A nanobody against an archaeal winged helix-turn-helix protein

The target is an ArnR1-like winged helix-turn-helix domain-containing protein from an unclassified member of Candidatus Bathyarchaeota. The sequence used here may be one domain of it.

Target sequence: MNRLLKLYRWRETCVHRNVSESFPSSSEKRSRIRLCLDVLRTISRGVAKPTNIMYRSNLSWGTLMRILDLLTEEGLVEFEIIGKRKIYRITRKGLDTLEYYRKIEEIFMSIE

The binder is a nanobody (VHH), numbered sequentially along its chain, as is the target.

Starting design: EVQLVESGGGLVQAGGSLRLSCVASGITVEDSLLAWYRQPPGNERDWVATIYRTYIDYADSVKGRFTVSRDNAKNTLYLQMNSLEPEDTATYYCWDLFNRIWGQGTLVTVSS

Modelled complex:
Amino acid sequence: MNRLLKLYRWRETCVHRNVSESFPSSSEKRSRIRLCLDVLRTISRGVAKPTNIMYRSNLSWGTLMRILDLLTEEGLVEFEIIGKRKIYRITRKGLDTLEYYRKIEEIFMSIE
Amino acid sequence: EVQLVESGGGLVQAGGSLRLSCVASGITVEDSLLAWYRQPPGNERDWVATIYRTYIDYADSVKGRFTVSRDNAKNTLYLQMNSLEPEDTATYYCWDLFNRIWGQGTLVTVSS
Repeated sequence: MNRLLKLYRWRETCVHRNVSESFPSSSEKRSRIRLCLDVLRTISRGVAKPTNIMYRSNLSWGTLMRILDLLTEEGLVEFEIIGKRKIYRITRKGLDTLEYYRKIEEIFMSIE
Repeated sequence: EVQLVESGGGLVQAGGSLRLSCVASGITVEDSLLAWYRQPPGNERDWVATIYRTYIDYADSVKGRFTVSRDNAKNTLYLQMNSLEPEDTATYYCWDLFNRIWGQGTLVTVSS
């Protein structure tokens, strides 16, 4: 899968699945992408338990679980089950994604 | 086996500088997700900084004062700490997220 198609699928997953009943505005789309990236960054910092991720991300449980499912589906995070709890960590694909978005953000920061 | 060995800790006066080193074996620092954590006396470990390839992230409390870097030839991660304050007093740890390996830590004491 080429990089452009992969990026398109990732954006569609994070943006559209969070607001399936309506077309979000452009500022709402940026907020949802930012939210998914914030969760990914939190996990990249070693925050592994969903309750701790929820606290650091200031999200509802339902919203967090949807984001974690999307990130897992795209291979950006993975989990293992210890007892009855899922313990998350970022994958190399997830780290590559953070690096890619950081480079894109740097290019466009100077526009504002 | 994977090992991380921190060094460079010591006693320094407020306003001073110190450089910590984390020598790695069993991994390549260039391709790893590495982080600095610190544990103030009587407290939990706090995230300080993360580095993965060109992606670098800092805790707000150290941004602008601390700089993380690598020497790939020596397989070593560095933390340059400037403008040190007594609140920076802690045991500093190097962390490999993928292998979940901590170093033994190096103590930094900042006196007023």

The site is mostly helical. One stretch of the target supplies R41, I43, S44 and R45, and another sets the hydrophobic L95 and L98 among the charged R92, D96, E99, R102 and K103. Strand residues E80, R89 and I90 and loop residues G46 and T91 complete the surface. All structures and binding effects described here, however plausible, are computed and have not been measured.

The starting design, which is the first lead, meets the target's R92 and L95 with CDR1 and CDR3, while CDR2 runs from R92 to R102 and also reaches R45. Framework residues Y37 and W47 touch the target's R45 as well. Each step makes one mutation in the binder and is compared with the current lead, the best design up to that point.

Step 1, Y55L in CDR2, is predicted to bind worse. The tyrosine lies against the target's L98, E99 and R102. Leucine keeps L98 and R102 but loses E99, and a new contact between the binder's T54 and the target's K103 does not compensate. A flat ring probably covers this patch better than a shorter, branched side chain. The starting design remains the lead.

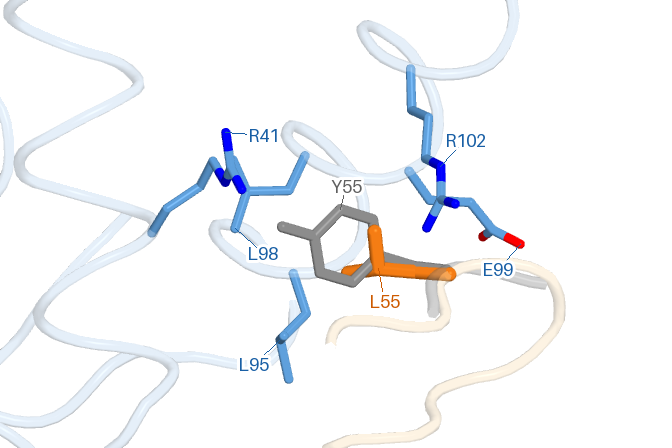
Y55L with target residues L98, E99 and R102, showing the old side chain in gray, the new one in orange and the target's residues in blue. Each close-up shows one of several predicted models, with close polar atoms joined by dashes; the text goes by what most predictions agree on, which may be fewer bonds.

Step 2, L97D in CDR3, is predicted to improve binding. The leucine only grazes the target's I90, and the aspartate makes no lasting contact. Elsewhere, the binder's D31 gains a salt bridge to the target's R92, while its R100 loses one to E80. The benefit therefore seems indirect, perhaps a resettling of the loops once the leucine is gone. This variant becomes the current lead.

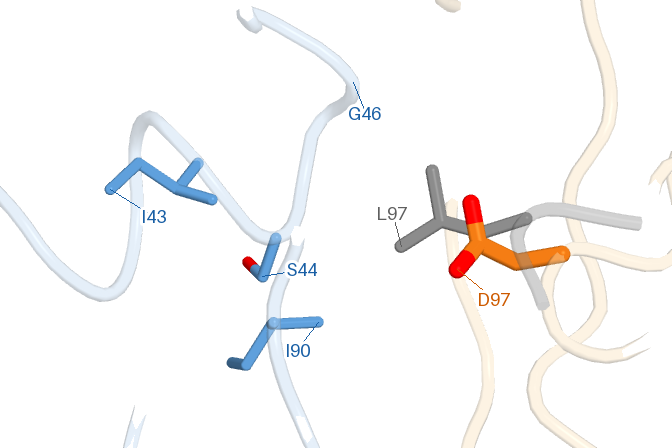
L97D with target residues I43, S44, G46 and I90.

Step 3, Y52T in CDR2, is predicted to bind far worse. In the current lead, the tyrosine rests on the target's L95 and hydrogen-bonds to D96. With threonine, the complex cannot be modelled reliably. Threonine also has a hydroxyl, but it probably lacks both the reach to deliver it and the surface to cover the leucine. Y52 stays.

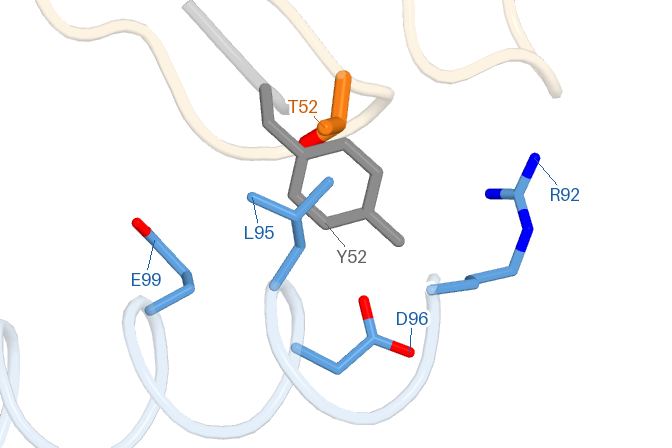
Y52T with target residues R92, L95, D96 and E99.

In step 4, D57E in CDR2 is predicted to impair binding severely. The aspartate forms a salt bridge with the target's R45, whereas the glutamate variant has no dependable binding arrangement. The charge is unchanged, so the extra methylene may put the carboxylate in the wrong place. The mutation is dropped.

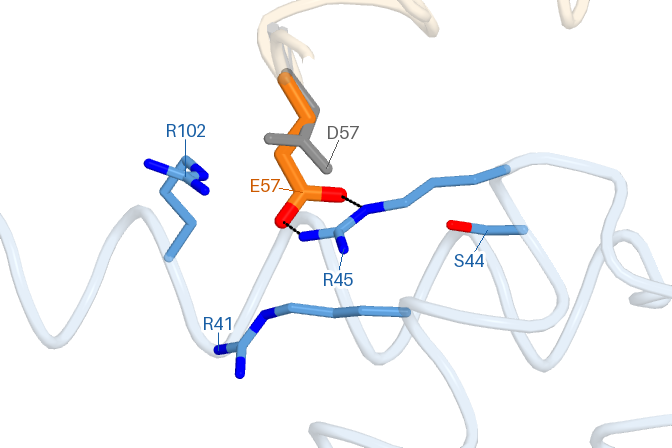
D57E with target residues R41, S44, R45 and R102.

Step 5, D31Q in CDR1, is predicted to bind worse. The aspartate holds the target's R92 through a backbone hydrogen bond and a salt bridge. Glutamine keeps only the backbone bond, although the binder's R100 regains its bridge to the target's E80. Removing a negative charge beside an arginine is a plausible cause, and D31 is retained.

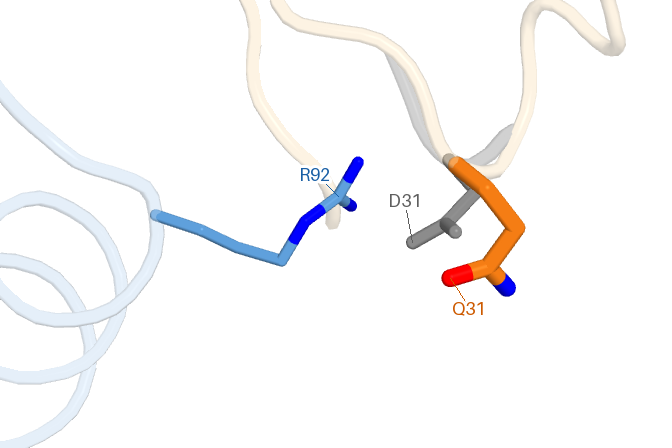
D31Q with target residue R92.

Step 6, L33I in CDR1, is predicted to bind much worse. Leucine touches the target's L95, and isoleucine touches both L95 and R92. The binder's Y52 and Y55 also gain contacts, with R92 and L95 respectively. However, three polar links disappear: the binder's D31 salt bridge to R92, its Y52 hydrogen bond to D96 and its T54 backbone bond to E99. The binder's K63 also comes near the like-charged R45 of the target. Branching next to the backbone may shift the binder enough to trade well-aimed bonds for less useful packing. The lead is unchanged.

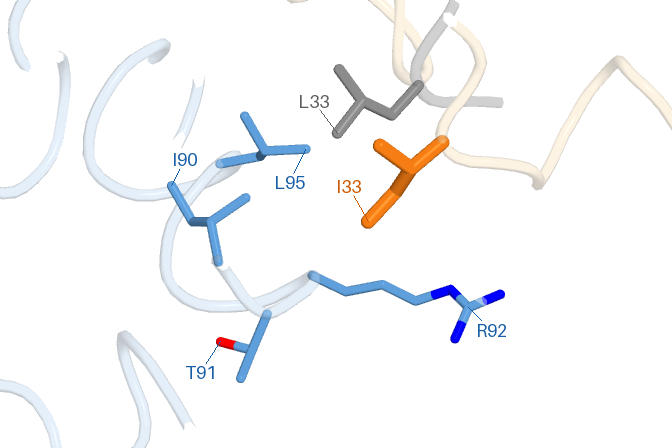
L33I with target residues I90, T91, R92 and L95.

Step 7, D57F, is also predicted to impair binding greatly. Phenylalanine cannot replace the salt bridge to the target's R45, and no trustworthy model of the complex emerges. An aromatic ring can stack on arginine, but here it appears to be no substitute for a short acid. D57 is kept.

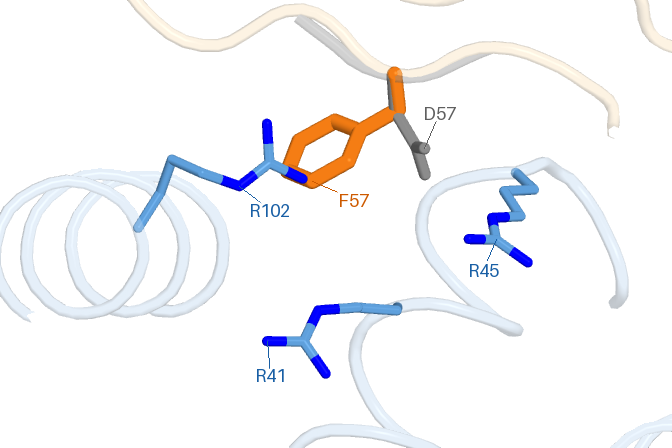
D57F, laid onto the earlier design's pose, with target residues R41, R45 and R102.

In step 8, R100W in CDR3 is predicted to bind far worse. The arginine sits near the target's R89, a like charge whose removal might be expected to help, yet the tryptophan variant cannot be placed with confidence. The lead's contacts do not explain this. The ring may be too bulky, or the arginine's intermittent pairing with the target's E80 may matter. R100 stays.

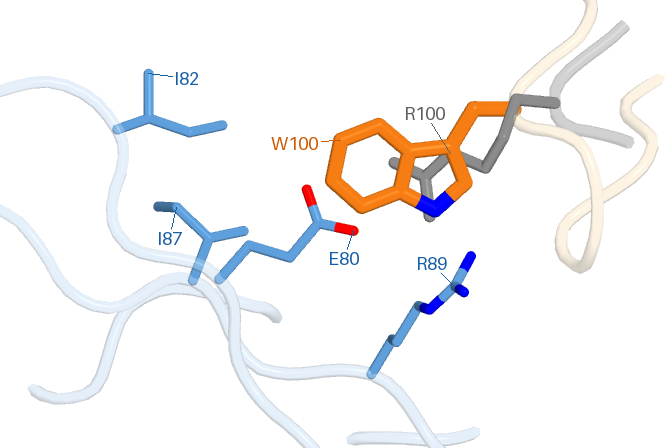
R100W with target residues E80, I82, I87 and R89.

For step 9, R53F in CDR2, the prediction is again much worse binding. The arginine forms a salt bridge with the target's D96 while lying close to the positive R92. Phenylalanine removes attraction and repulsion together, and the binder's position becomes uncertain. The salt bridge seems worth more than the repulsion costs, and the lead keeps R53.

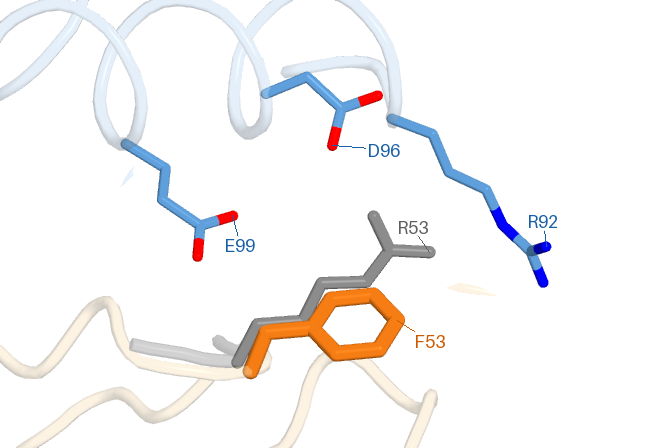
R53F with target residues R92, D96 and E99.

Step 10, Y55F, is predicted to impair binding sharply in this lead. Only a hydroxyl is removed from the ring that covers the target's L98, E99 and R102, but the model no longer settles on a credible complex. No hydrogen bond is evident for that hydroxyl, so the contacts leave the size of the loss unexplained. The mutation is set aside.

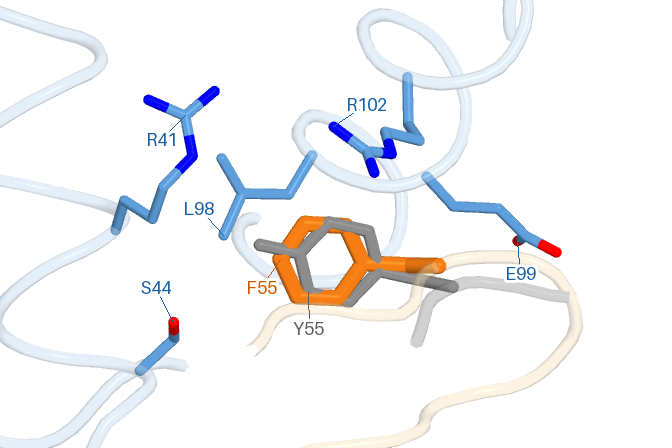
Y55F with target residues L98, E99 and R102.

Step 11, Y55D, is predicted to bind far worse, again without a reliable structure. Aspartate could in principle pair with the target's R102, but it gives up the ring's broad surface and brings a charge toward the hydrophobic L98 and the acidic E99. Either could account for the loss. The lead still carries L97D alone.

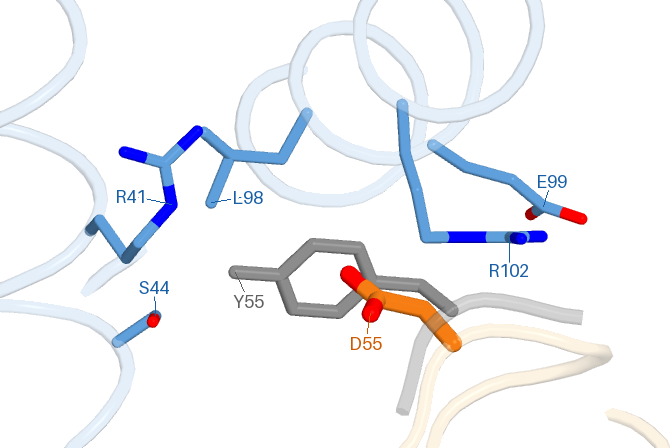
Y55D with target residues L98, E99 and R102.

Step 12, L33Y, is predicted to bind better. Tyrosine preserves the leucine's contact with the target's L95, extends to I90 and hydrogen-bonds to the backbone of S44. It thus ties together two parts of the site that are distant in sequence. Unlike isoleucine, it is unbranched next to the backbone and has a long reach with a polar tip, which likely explains their opposite outcomes. L33Y + L97D is now the current lead.

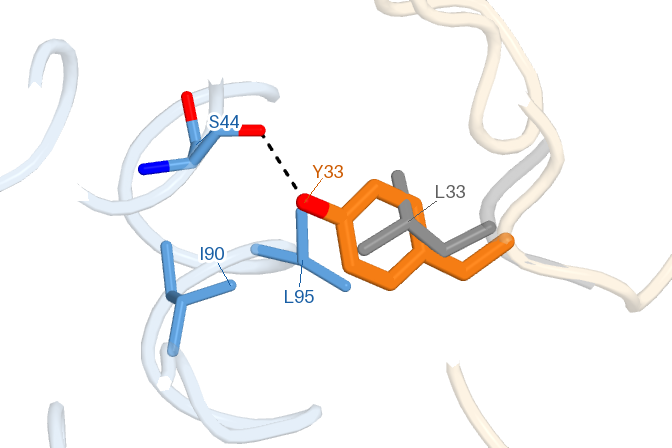
L33Y with target residues S44, I90 and L95.

Step 13, T54S in CDR2, is predicted to leave binding about the same. Serine keeps the threonine's backbone and side-chain hydrogen bonds to the target's E99, along with its packing there, and loses only the contact with K103. The hydroxyl and backbone appear to do the work, with little owed to the methyl group. The lead retains T54.

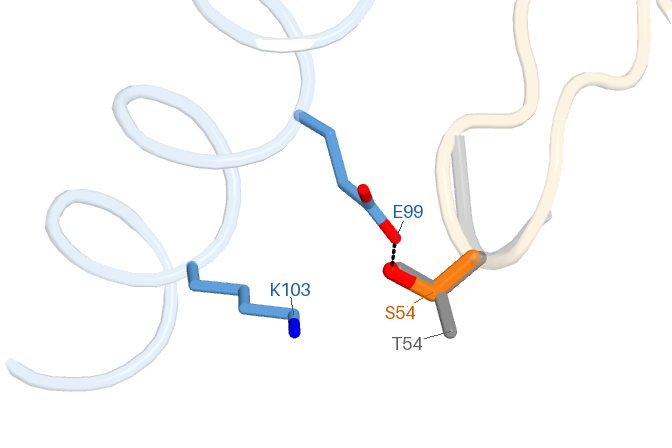
T54S with target residues E99 and K103.

In step 14, D97G is predicted to improve binding. The aspartate just brushes the target's R89, and glycine has no persistent contact, but the binder's Y52 now leans against the target's R92. The earlier gain at position 97 therefore seems not to require a negative charge. Both results would fit a CDR3 that settles better with less bulk here, though the contacts do not establish this. The current lead becomes L33Y + L97G, written relative to the start.

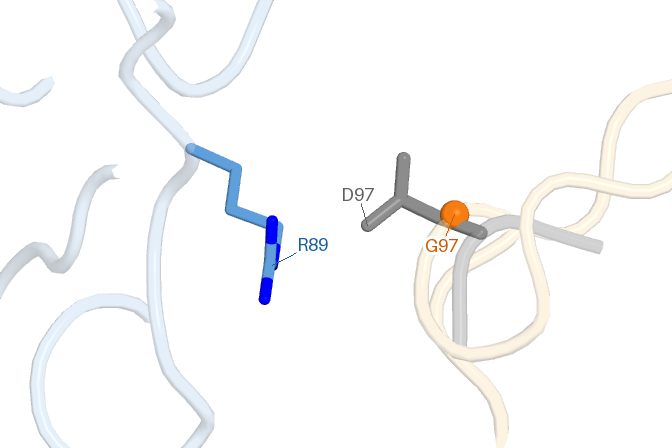
D97G with target residue R89.

Step 15 tries Y55F on this newer lead, where it is predicted to bind about as well. Phenylalanine covers the target's L98, E99 and R102 just as tyrosine does, so the hydroxyl is not needed in every setting. The changes at positions 33 and 97 may have made the interface more tolerant than in step 10, or that earlier prediction may have been fragile. With no gain, Y55 is kept.

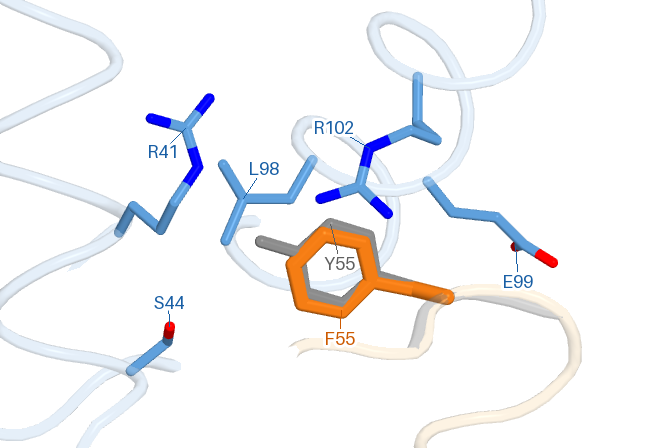
Y55F on the newer lead, with target residues L98, E99 and R102.

Step 16, D57K, is predicted to bind far worse. The salt bridge to the target's R45 vanishes, and lysine finds no steady partner. The binder's T54 gains hydrogen bonds to the target's R102, but its I56 loses a backbone bond to that residue and its Y52 no longer packs against R92. A positive charge facing arginines probably pushes CDR2 out of place. The lead keeps D57.

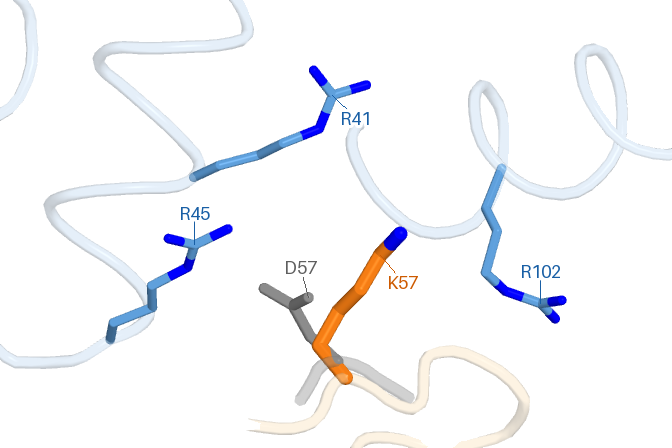
D57K with target residues R41, R45 and R102.

Step 17, D31E, is predicted to have little effect on binding. Glutamate keeps the backbone hydrogen bond to the target's R92 but not the salt bridge, and the binder's Y52 loses its packing on R92. Glutamine also lost the bridge and fared worse, so a nearby negative charge may matter more than the exact ion pair, although the two were tried on different leads. D31 stays.

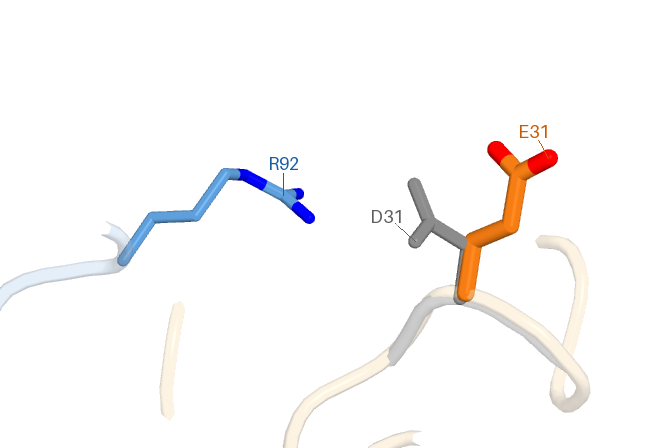
D31E with target residue R92.

The best design overall is L33Y + L97G. It is predicted to bind far better than the start, and its interface is modelled with confidence.

Final design: EVQLVESGGGLVQAGGSLRLSCVASGITVEDSYLAWYRQPPGNERDWVATIYRTYIDYADSVKGRFTVSRDNAKNTLYLQMNSLEPEDTATYYCWDGFNRIWGQGTLVTVSS

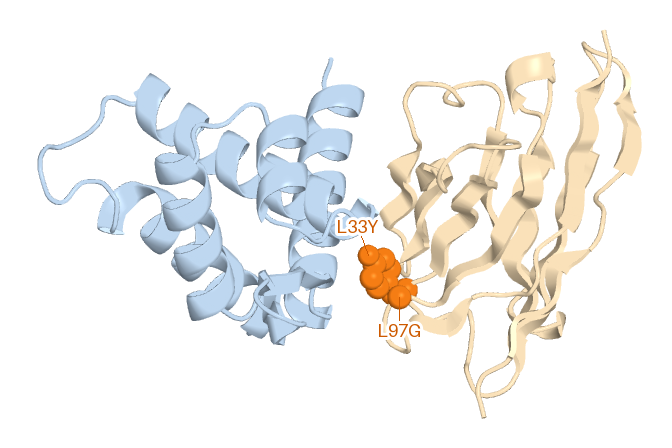
The whole final complex, with the target in pale blue, the binder in pale orange and the side chains that differ from the start as orange spheres.

The predictions favor a binder that covers the target's hydrophobic residues with aromatic rings and matches the charges around them. Tyrosine at binder position 33 links the target's L95 and I90 to the S44 backbone, and tyrosine at 52 lies on L95 while bonding to R92 and D96. Position 55 needs a ring over the target's L98, E99 and R102, with tyrosine the safer choice. The binder's F98 against R92 and L95, its Y37 and W47 at R45, and its I56 backbone bond to R102 also contribute contacts, though these positions were not varied.

Among the polar positions, the predictions favor aspartate specifically at 57 for the target's R45, arginine at 53 for D96 and E99, a small hydroxyl side chain at 54 for E99, and either acid at 31 near R92. Arginine is best kept at 100, where it pairs with the target's E80 in the final model, and position 97 does best as glycine. They disfavor isoleucine at 33, smaller non-aromatic residues at 52 or 55, a neutral amide at 31, an aromatic ring in place of the arginine at 53 or 100, and a longer, aromatic or positive side chain at 57.